Side-chain changes in an antibody Fv modelled against ribosomal protein L14

Target, 50S ribosomal protein L14 from Pseudomonadota: MIRMESCLSVIDNTGAKIVKCIKVLGGSRRKFAKVGDIIVASVQEVTPDSSVKKGAVVKVAIVSTKNRIPRFGGVFVRFDTNAAVIVSAQGAMVGTRVLKPISRLVKVDKVASRAMEVI

Starting Fv: VH: QVQLVQSGAEVKKPGASVKVSCKVSGYTFTDYVIHWVRQAPGKGLEWMGGFNLKTGKAIYAQKFQGRVTMTEDTSTDTAYMELSSLRSEDTAVYYCATLKPNDINYTKIDPWGQGTLVTVSS VL: QSVVTQPPSVSAAPGQKVTISCSGSSSSGKLPQVSWYQQLPGTAPKLLIYDSDDRPSGIPDRFSGSKSGTSATLGITGLQTGDEADYYCGTYDFSLDAAVFGGGTKLTVL

A model of the two together, with the target as the first chain:
């Protein structure tokens, strides 16, 4: 579960590395976000040649969490990090590539097609 | 080179509706959001809403919810803003402007149309 | 809902420097990225600065932007009489997916 102040690794090619959740969307009482949700975050770390600036406020889609996710056949998968991709104000992915495996629960437009691996 | 050309000035009576057009040239795709911003005489800029040309989805400022409708016609590359139940305080210049939706620069609203004066005379 | 506040007016002599502030009214301590617009009398707004400190092509480097915490600043150096205009900051409210404009600042070049 992702909440205010949670940190997520950015796994797209936008140049952002780390974001921190500053708001969970979906109403004033909603405190937690899960894989497939969009949150508002601030950029904490960037690559040296990033087009995304440190301190920028962005929307991100949650593409994996450390929580165990049940799968078909009674098995679970668990990702090693909380991970996100940057999306536009309208919810479309800004980056052109996703560099790490993502959950199949992610339904953000074109994210799965840009991922190298979906689990 | 993208340009936005708006329809001409209009004079309306209170209670009527107005529909302002914004023709987009230099694009062949619906890769943009059209923002509508008005400016009453001597006043500042007031955002009315945005229309995503790709998804057909509009978001209206709360002040105008229920009175404003934003639409498009892709065959003519024209966006429309219709404001109903006009009052004298709706007298303003109405601008359309573009934003590229897949760009992380949410604040880059450029270019702007020339503006359309709508006068509501009682 | 996000609100940004600008001083109503500023003035300076030709050749001087002026700054125009844009402040958020949020308790969160963060102002999203801002843009700045110049509106010459009788014309549509023109983008000067986006993403807080980036200039579009064709905007001279005497226009600059910065952002820190809950405020942003437009700086104008080498003031010219042609810079006399209204200046607006803009930002984005991510909860409402809405653009937000400041009230505008009238720059007078004396």
């Amino acid at each position: 579960m992702i909440r205010m102040e949670s940190c997520l690794s950015v796994i797209d090619n936008t140049g952002a590395k780390i974001v921190k959740c500053i708001k969970v969307l979906g109403g004033s009482r909603r405190k937690f976000a899960k894989v497939g949700d969009i949150i508002v975050a601030s950029v904490q770390e960037v690559t040296p040649d990033s087009s995304v600036k440190k301190g920028a406020v962005v929307k991100v889609a949650i593409v994996s969490t450390k929580n165990r996710i049940p799968r078909f056949g009674g098995v679970f998968v668990r990702f090693d990090t909380n991970a996100a991709v940057i999306v536009s104000a309208q919810g479309a992915m800004v980056g052109t590539r996703v560099l790490k495996p993502i959950s199949r629960l992610v339904k953000v437009d074109k994210v799965a097609s840009r991922a190298m691996e979906v689990i | 080179q993208v340009q936005l050309v708006q329809s001409g000035a209009e004079v309306k009576k209170p209670g009527a509706s107005v529909k302002v057009s914004c023709k987009v040239s230099g694009y062949t795709f619906t890769d943009y959001v059209i923002h509508w911003v008005r400016q009453a005489p001597g006043k500042g800029l007031e955002w009315m809403g945005g229309f995503n040309l790709k998804t057909g989805k509009a978001i209206y400022a709360q002040k105008f919810q229920g009175r404003v409708t934003m639409t498009e016609d892709t065959s003519t590359d024209t966006a429309y803003m219709e404001l109903s139940s006009l009052r004298s305080e709706d007298t303003a210049v109405y601008y359309c402007a573009t934003l590229k939706p897949n760009d992380i620069n949410y604040t880059k609203i450029d270019p702007w149309g020339q503006g359309t004066l709508v006068t509501v005379s009682s | 809902q996000s609100v940004v506040t600008q001083p109503p007016s500023v003035s300076a002599a030709p050749g001087q420097k002026v700054t125009i502030s844009c402040s958020g009214s949020s308790s969160s301590g963060k102002l999203p990225q801002v843009s700045w617009y110049q509106q010459l009398p009788g014309t549509a707004p023109k983008l000067l600065i986006y993403d807080s400190d980036d200039r579009p092509s064709g905007i001279p480097d005497r226009f600059s932007g910065s952002k820190s915490g809950t405020s942003a600043t437009l700086g104008i150096t080498g003031l010219q009489t042609g810079d006399e205009a209204d200046y607006y900051c803009g930002t984005y409210d991510f909860s409402l997916d809405a653009a937000v404009f400041g009230g505008g600042t009238k720059l007078t070049v004396l």

Numbering is sequential along each chain. Residues marked heavy or light belong to the antibody, and all others to the target. Every structure and outcome reflects a model's prediction rather than a laboratory measurement.

The site combines a strand surface (Val40, Ala56, Val57, Val58, Lys59) with loops carrying Val52, Lys53, Ser88, Ala89 and Val94. At the start, light Phe94 rests on the strands, light Asp97 pairs with Lys59, and light Asp51, Asp53 and Asp54 gather around Lys53. Heavy CDR-H3 reaches the loops through Pro101, Ile104 and Tyr106.

Mutant 1. Heavy P101Q + light F94W + light S95L is predicted to fall far short of the starting design in binding. Originally, the heavy Pro101 backbone hydrogen-bonds to Ser88, light Phe94 covers Val40, Val57, Val58 and Lys59, and light Ser95 hydrogen-bonds to Lys23. The mutant has no reliable pose. Extra bulk in CDR-L3 or a looser CDR-H3 could be responsible.

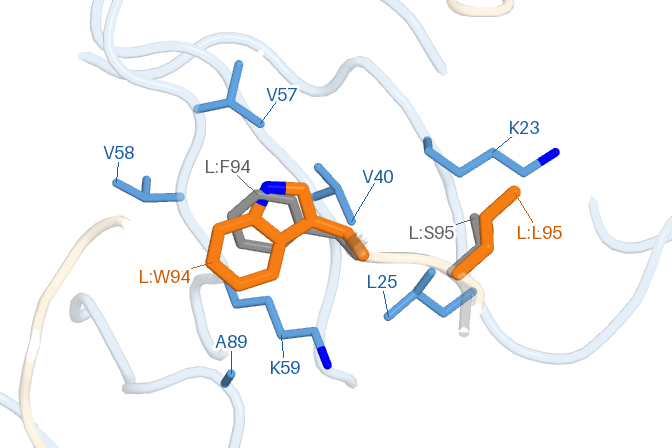
Light F94W + light S95L near Lys23, Val40, Val57 and Lys59, with old side chains gray, new ones orange and target residues blue. Here and below, any dashes link polar atoms that lie close in one sampled model; the text follows the consensus of the predictions, so the two can differ.

Mutant 2. For light S95A + light L96G, predicted binding moves upward relative to the starting design. Light Ala95 gives up serine's hydrogen bond and only grazes Lys23 and Leu25, so that bond appears dispensable. Light position 96 has no stable contact before or after. Glycine may let CDR-L3 settle differently, but the contacts do not explain the gain. Both changes are carried forward.

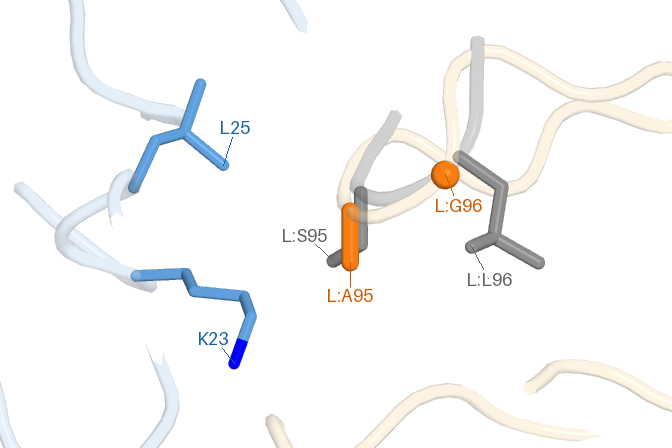
Light S95A + light L96G, with Lys23 and Leu25.

Mutant 3. With heavy L99Q + heavy I104P + light D54E, predicted binding drops far below the best design so far. Heavy Leu99 had only brushed Ala89, heavy Ile104 lay against Val52, Ile86 and Val94, and light Asp54 formed a salt bridge with Lys53. No dependable pose emerges. Light Glu54 keeps the charge, so the changes at the base and middle of CDR-H3 are the likelier suspects, though neither is isolated.

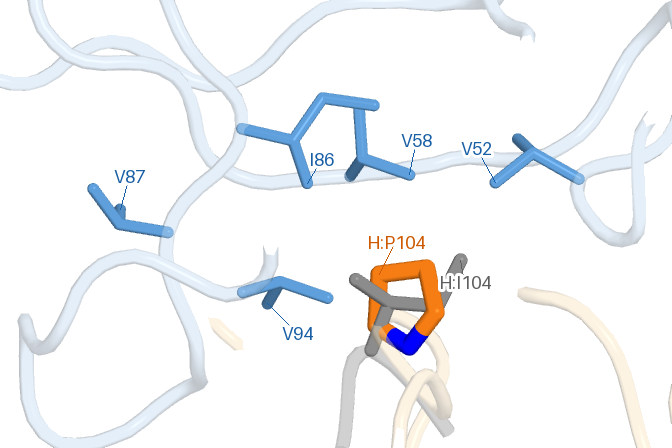
Heavy I104P, with Val52, Ile86 and Val94.

Mutant 4. Carrying heavy I104E + heavy Y106R, the antibody is expected to hold the target much less firmly. In the best design so far, heavy Tyr106 lies against Val58, Lys59, Ser88 and Ala89 and hydrogen-bonds to the backbone of Lys59 and Val87. The mutant cannot be placed with confidence. Plausibly, heavy Glu104 brings a charge into the nonpolar patch that isoleucine filled, while heavy Arg106 meets the like charge of Lys59.

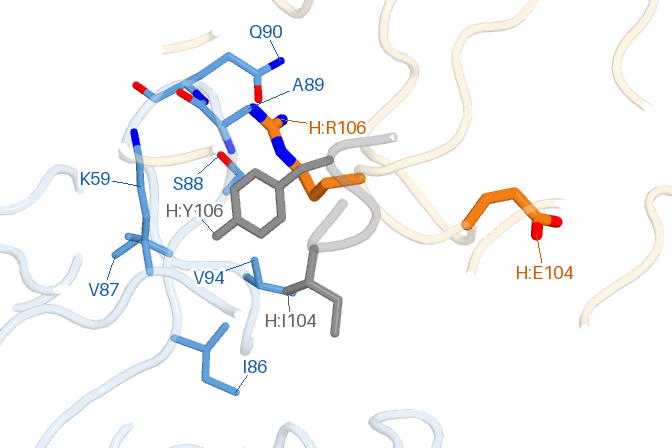
Heavy I104E + heavy Y106R laid onto the earlier pose, with Lys59, Ile86, Ser88 and Val94.

Mutant 5. Heavy Y106F + light Q33L + light D54Q is likely a large setback for predicted binding. These changes remove the heavy Tyr106 hydroxyl, the light Gln33 amide that hydrogen-bonds to the Val57 backbone, and the light Asp54 charge facing Lys53. The model finds no convincing pose. Losing these polar interactions together may be too costly, even if each alone were tolerable.

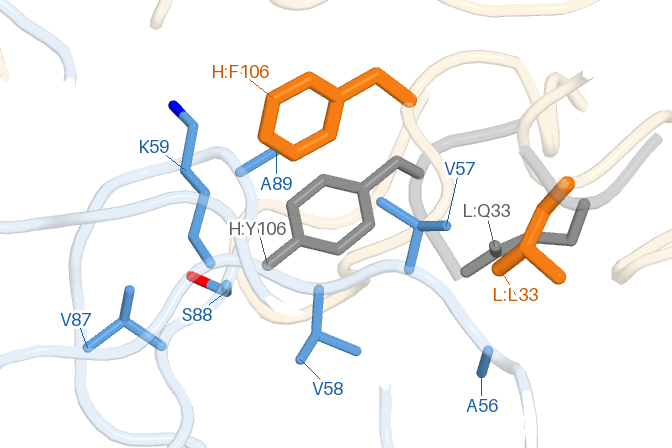
Heavy Y106F + light Q33L laid onto the earlier pose, with Ala56, Val57, Lys59 and Val87.

Mutant 6. The design carrying heavy N102T + heavy I104Y + light Q33T is predicted to bind far worse than the best design so far. Heavy position 102 stays peripheral. Heavy Tyr104 keeps Val52 and reaches Val58 and the Lys53 backbone, but leaves Ile86 and Val94. The shorter light Thr33 only skims Val57, losing glutamine's hydrogen bond and its contact with Ala56. Light Asp51 also loses its backbone hydrogen bond to Lys53, and light Phe94 slips off Val58, suggesting a disturbance across the interface.

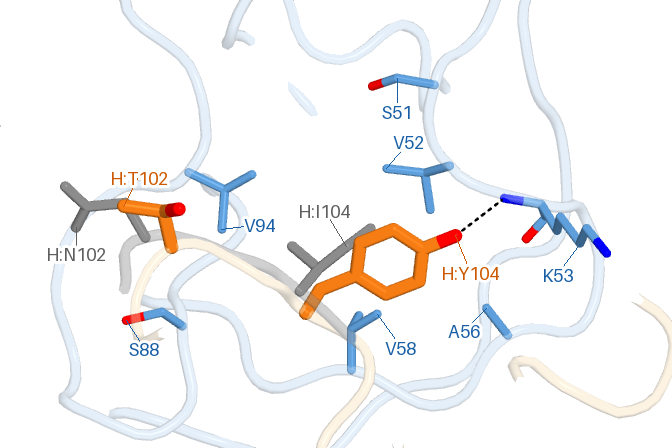
Heavy N102T + heavy I104Y, with Val52, Lys53, Val58, Ser88 and Val94.

Mutant 7. Heavy I104P + heavy Y106Q + light S28F raises predicted binding. The pose shifts and the changed residues touch less: heavy Pro104 retains only Val94, heavy Gln106 only Ala89, and light Phe28 loses serine's contact with Ile22. Light Lys30, however, now lies across Ser42, Gly55 and Val57. Meanwhile, light Gln33 loses its hydrogen bond to Val57, heavy Val33 leaves Gln90, and light Asp51 sits less closely against Lys53.

The gain may come from the new seating, and heavy Pro104, also present in mutant 3, appears to depend on its context. All three changes are carried forward.

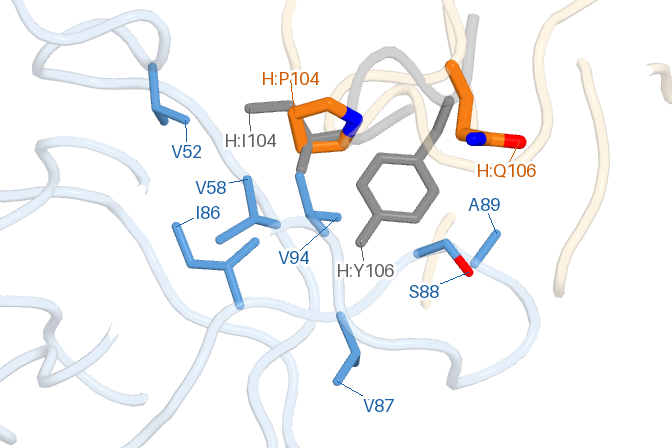
Heavy I104P + heavy Y106Q, with Val52, Ile86, Ala89 and Val94.

Mutant 8. Under heavy N52V + heavy N105S + light D54E, predicted binding goes up. Heavy position 52 remains at the fringe of Gln90, and heavy Ser105 gives up asparagine's faint contacts with Ala56, Val57 and Val58. Light Glu54 keeps the salt bridge and also lies against Lys53, perhaps through its longer reach. Heavy Pro104 gains Val52, and light Asp51 closes up on Lys53 again. The credit cannot be divided, and all three changes are retained.

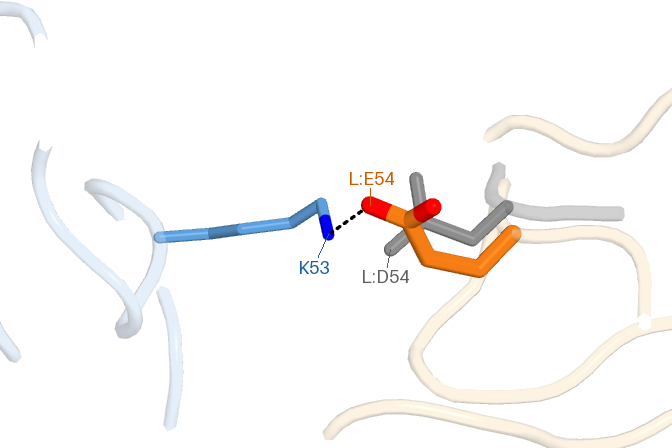
Light D54E, with Lys53.

Mutant 9. With heavy N102R + heavy Q106E + light L31E, the modelled hold on the target is much weaker. In the best design so far, heavy Gln106 rests on Ala89 and hydrogen-bonds to Gln90, while heavy Asn102 skims Ser88 and Val94, and light Leu31 skims Val57. No reliable pose results. Each change introduces a charge beside uncharged target residues, where shedding water may cost more than it returns.

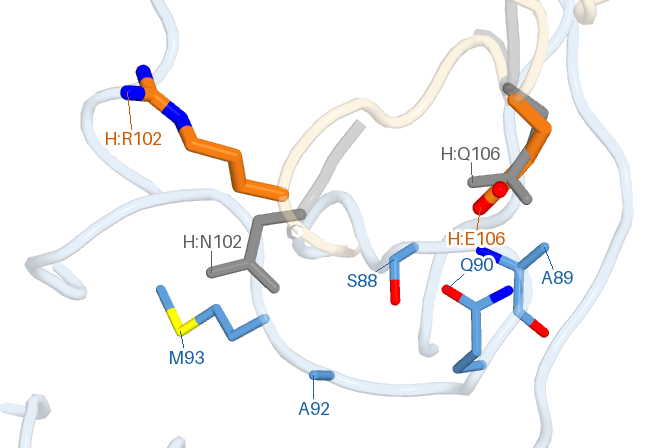
Heavy N102R + heavy Q106E laid onto the earlier pose, with Ser88, Ala89 and Gln90.

Mutant 10. Heavy P104I + light K30F is likely a setback for predicted binding. The restored heavy Ile104 reaches Val58, Ile86 and Val94 but leaves Val52. Light Phe30 keeps Val57 and trades Ser42 and Gly55 for Ile22. Light Gln33 regains its hydrogen bond to Val57, but heavy Gln106 loses its bond to Gln90 and light Phe94 leaves Lys59. This resembles a partial return to the earlier seating, which added nonpolar contact apparently does not repay.

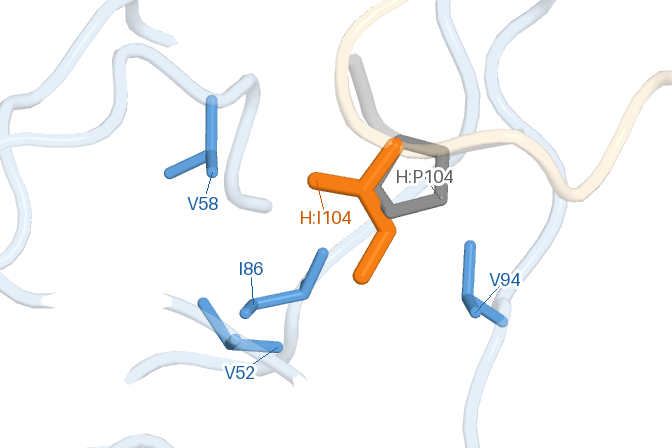
Heavy P104I, with Val52, Val58, Ile86 and Val94.

Mutant 11. Heavy D31V + light L31Y + light D53Y is computed to underperform the best design so far by a wide margin. Heavy Asp31 had no lasting contact and light Leu31 only brushed Val57, whereas light Asp53 lay against Lys53 in a salt bridge. The pose becomes uncertain. Losing that charge pair is a plausible cause, though light Tyr31 could also crowd CDR-L1.

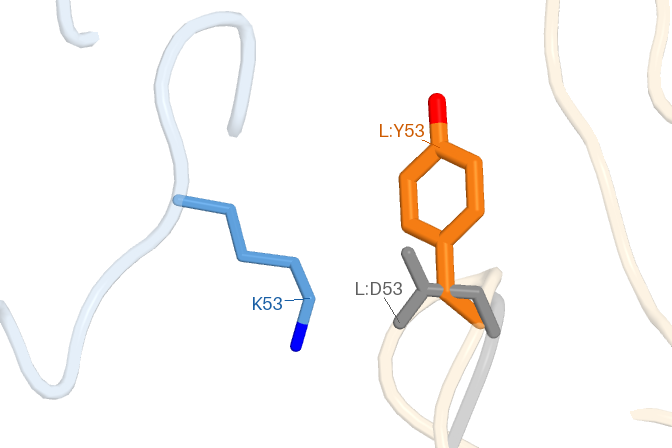
Light D53Y laid onto the earlier pose, with Lys53.

Mutant 12. For heavy V52I + light F94T, predicted binding moves sharply downward. Heavy Ile52 sits more closely against Gln90 than valine does, but heavy Gln106 loses its hydrogen bond to that residue. Light Thr94 keeps Val40, Val57 and Lys59 but not Val58, and heavy Pro104 leaves Val52. A small polar side chain probably covers the strands less well than phenylalanine, although heavy Ile52 may share the blame.

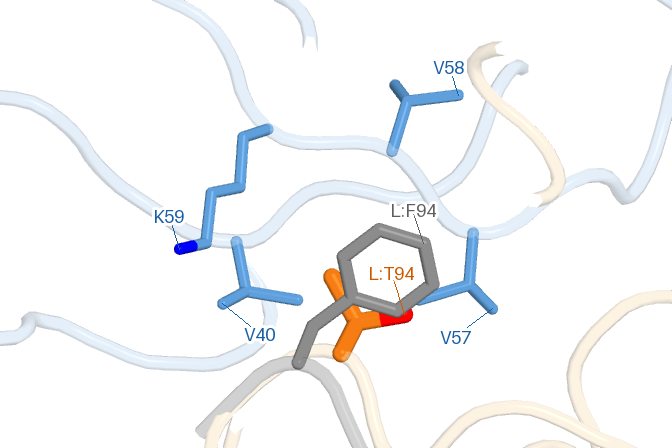
Light F94T, with Val40, Val57, Val58 and Lys59.

Mutant 13. With light K30D + light F94Y, predicted binding falls steeply, and no trustworthy pose remains. Aspartate reverses the charge of light Lys30 and lacks the long chain that spanned Ser42, Gly55 and Val57. Light Tyr94 adds a hydroxyl to a ring that sat on a valine-rich surface. Either could spoil the fit against the strands.

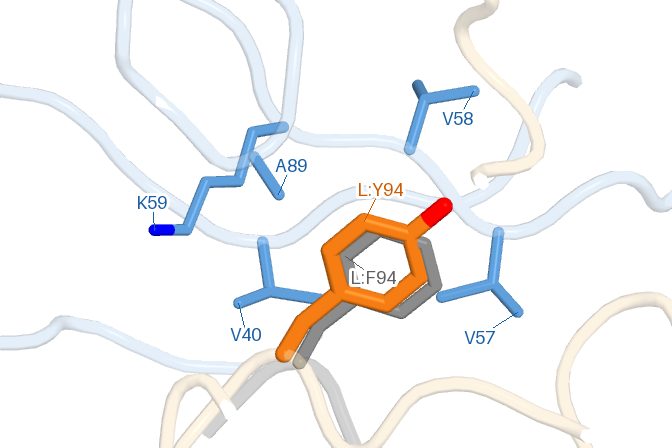
Light F94Y, with Val40, Val57, Val58 and Lys59.

Mutant 14. Given heavy N102D + light P32I + light A95R, the antibody is expected to hold the target far less firmly. Beforehand, heavy Asn102 is marginal, light Pro32 rests on Val57, and light Ala95 sits against Lys23. The mutant's placement is unreliable. Light Arg95 may repel Lys23, and replacing the proline may loosen CDR-L1.

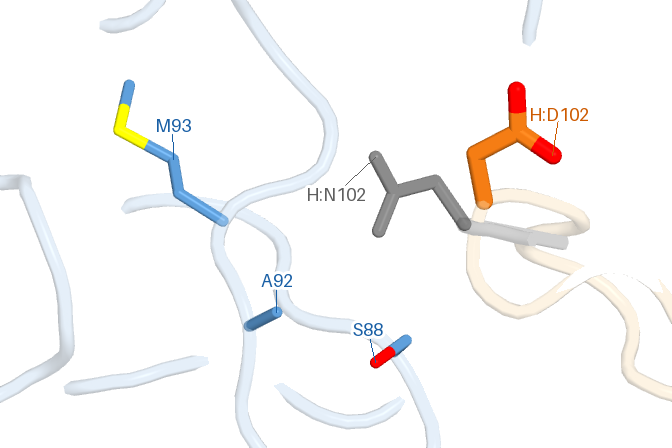
Heavy N102D laid onto the earlier pose, with Ser88, Ala92 and Met93.

Mutant 15. Heavy P104L + heavy Q106F + light D97N is likely a major setback for predicted binding. It replaces the compact ring on Val52 and Val94, the amide bonded to Gln90, and the carboxylate paired with Lys59. No credible pose is found. A bulkier CDR-H3 may not fit this seating, and neutral light Asn97 cannot preserve the salt bridge.

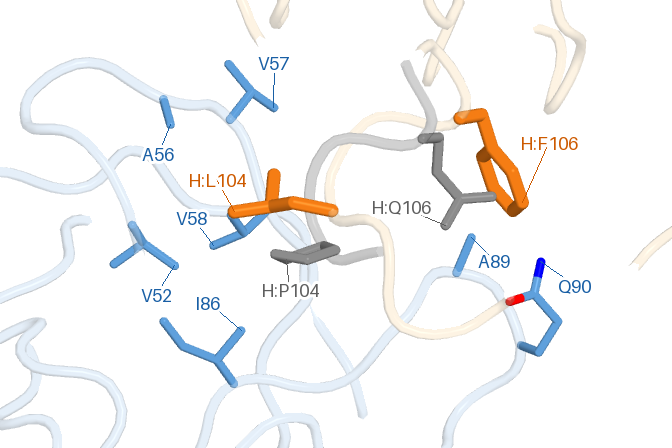
Heavy P104L + heavy Q106F laid onto the earlier pose, with Val52, Ala89 and Gln90.

The best design overall is mutant 8, which carries heavy N52V + I104P + N105S + Y106Q and light S28F + D54E + S95A + L96G. Its interface is modelled with confidence, and it is predicted to bind far better than the starting design.

Final Fv: VH: QVQLVQSGAEVKKPGASVKVSCKVSGYTFTDYVIHWVRQAPGKGLEWMGGFVLKTGKAIYAQKFQGRVTMTEDTSTDTAYMELSSLRSEDTAVYYCATLKPNDPSQTKIDPWGQGTLVTVSS VL: QSVVTQPPSVSAAPGQKVTISCSGSSSFGKLPQVSWYQQLPGTAPKLLIYDSDERPSGIPDRFSGSKSGTSATLGITGLQTGDEADYYCGTYDFAGDAAVFGGGTKLTVL

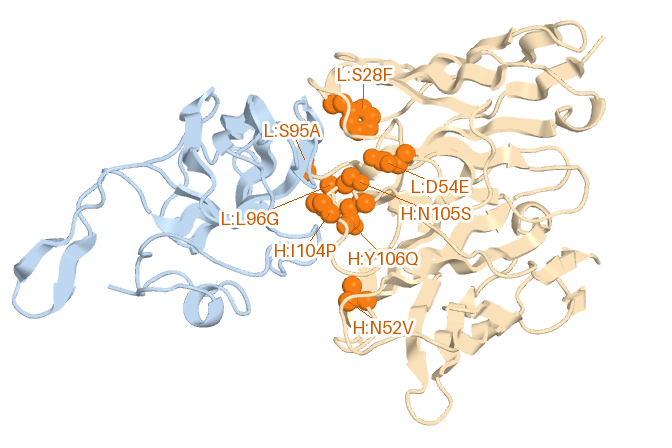
The final complex, with the target pale blue, the antibody pale orange and side chains that differ from the start as orange spheres.

Because every mutant combines changes, the preferences at individual positions are inferences. The predictions favor acidic side chains facing the target's lysines: light Asp51, Asp53 and Glu54 at Lys53, and light Asp97 at Lys59. On the strands, they favor light Phe94 over Val40, Val57, Val58 and Lys59, light Pro32 on Val57, light Gln33 on Ala56, and the long light Lys30 across Ser42, Gly55 and Val57. Light framework Lys67 adds a hydrogen bond to the Gly55 backbone. A small residue, light Ala95, suits the edge at Lys23.

At the loops, the predictions favor compact heavy Pro104 on Val52 and Val94, together with a neutral amide, heavy Gln106, on Ala89 and Gln90. Light Tyr92 and heavy Val33 flank these last two residues. The modelled outcomes argue against removing the acidic partners, replacing light Phe94, enlarging light position 95, and adding charge or bulk at heavy positions 104 and 106.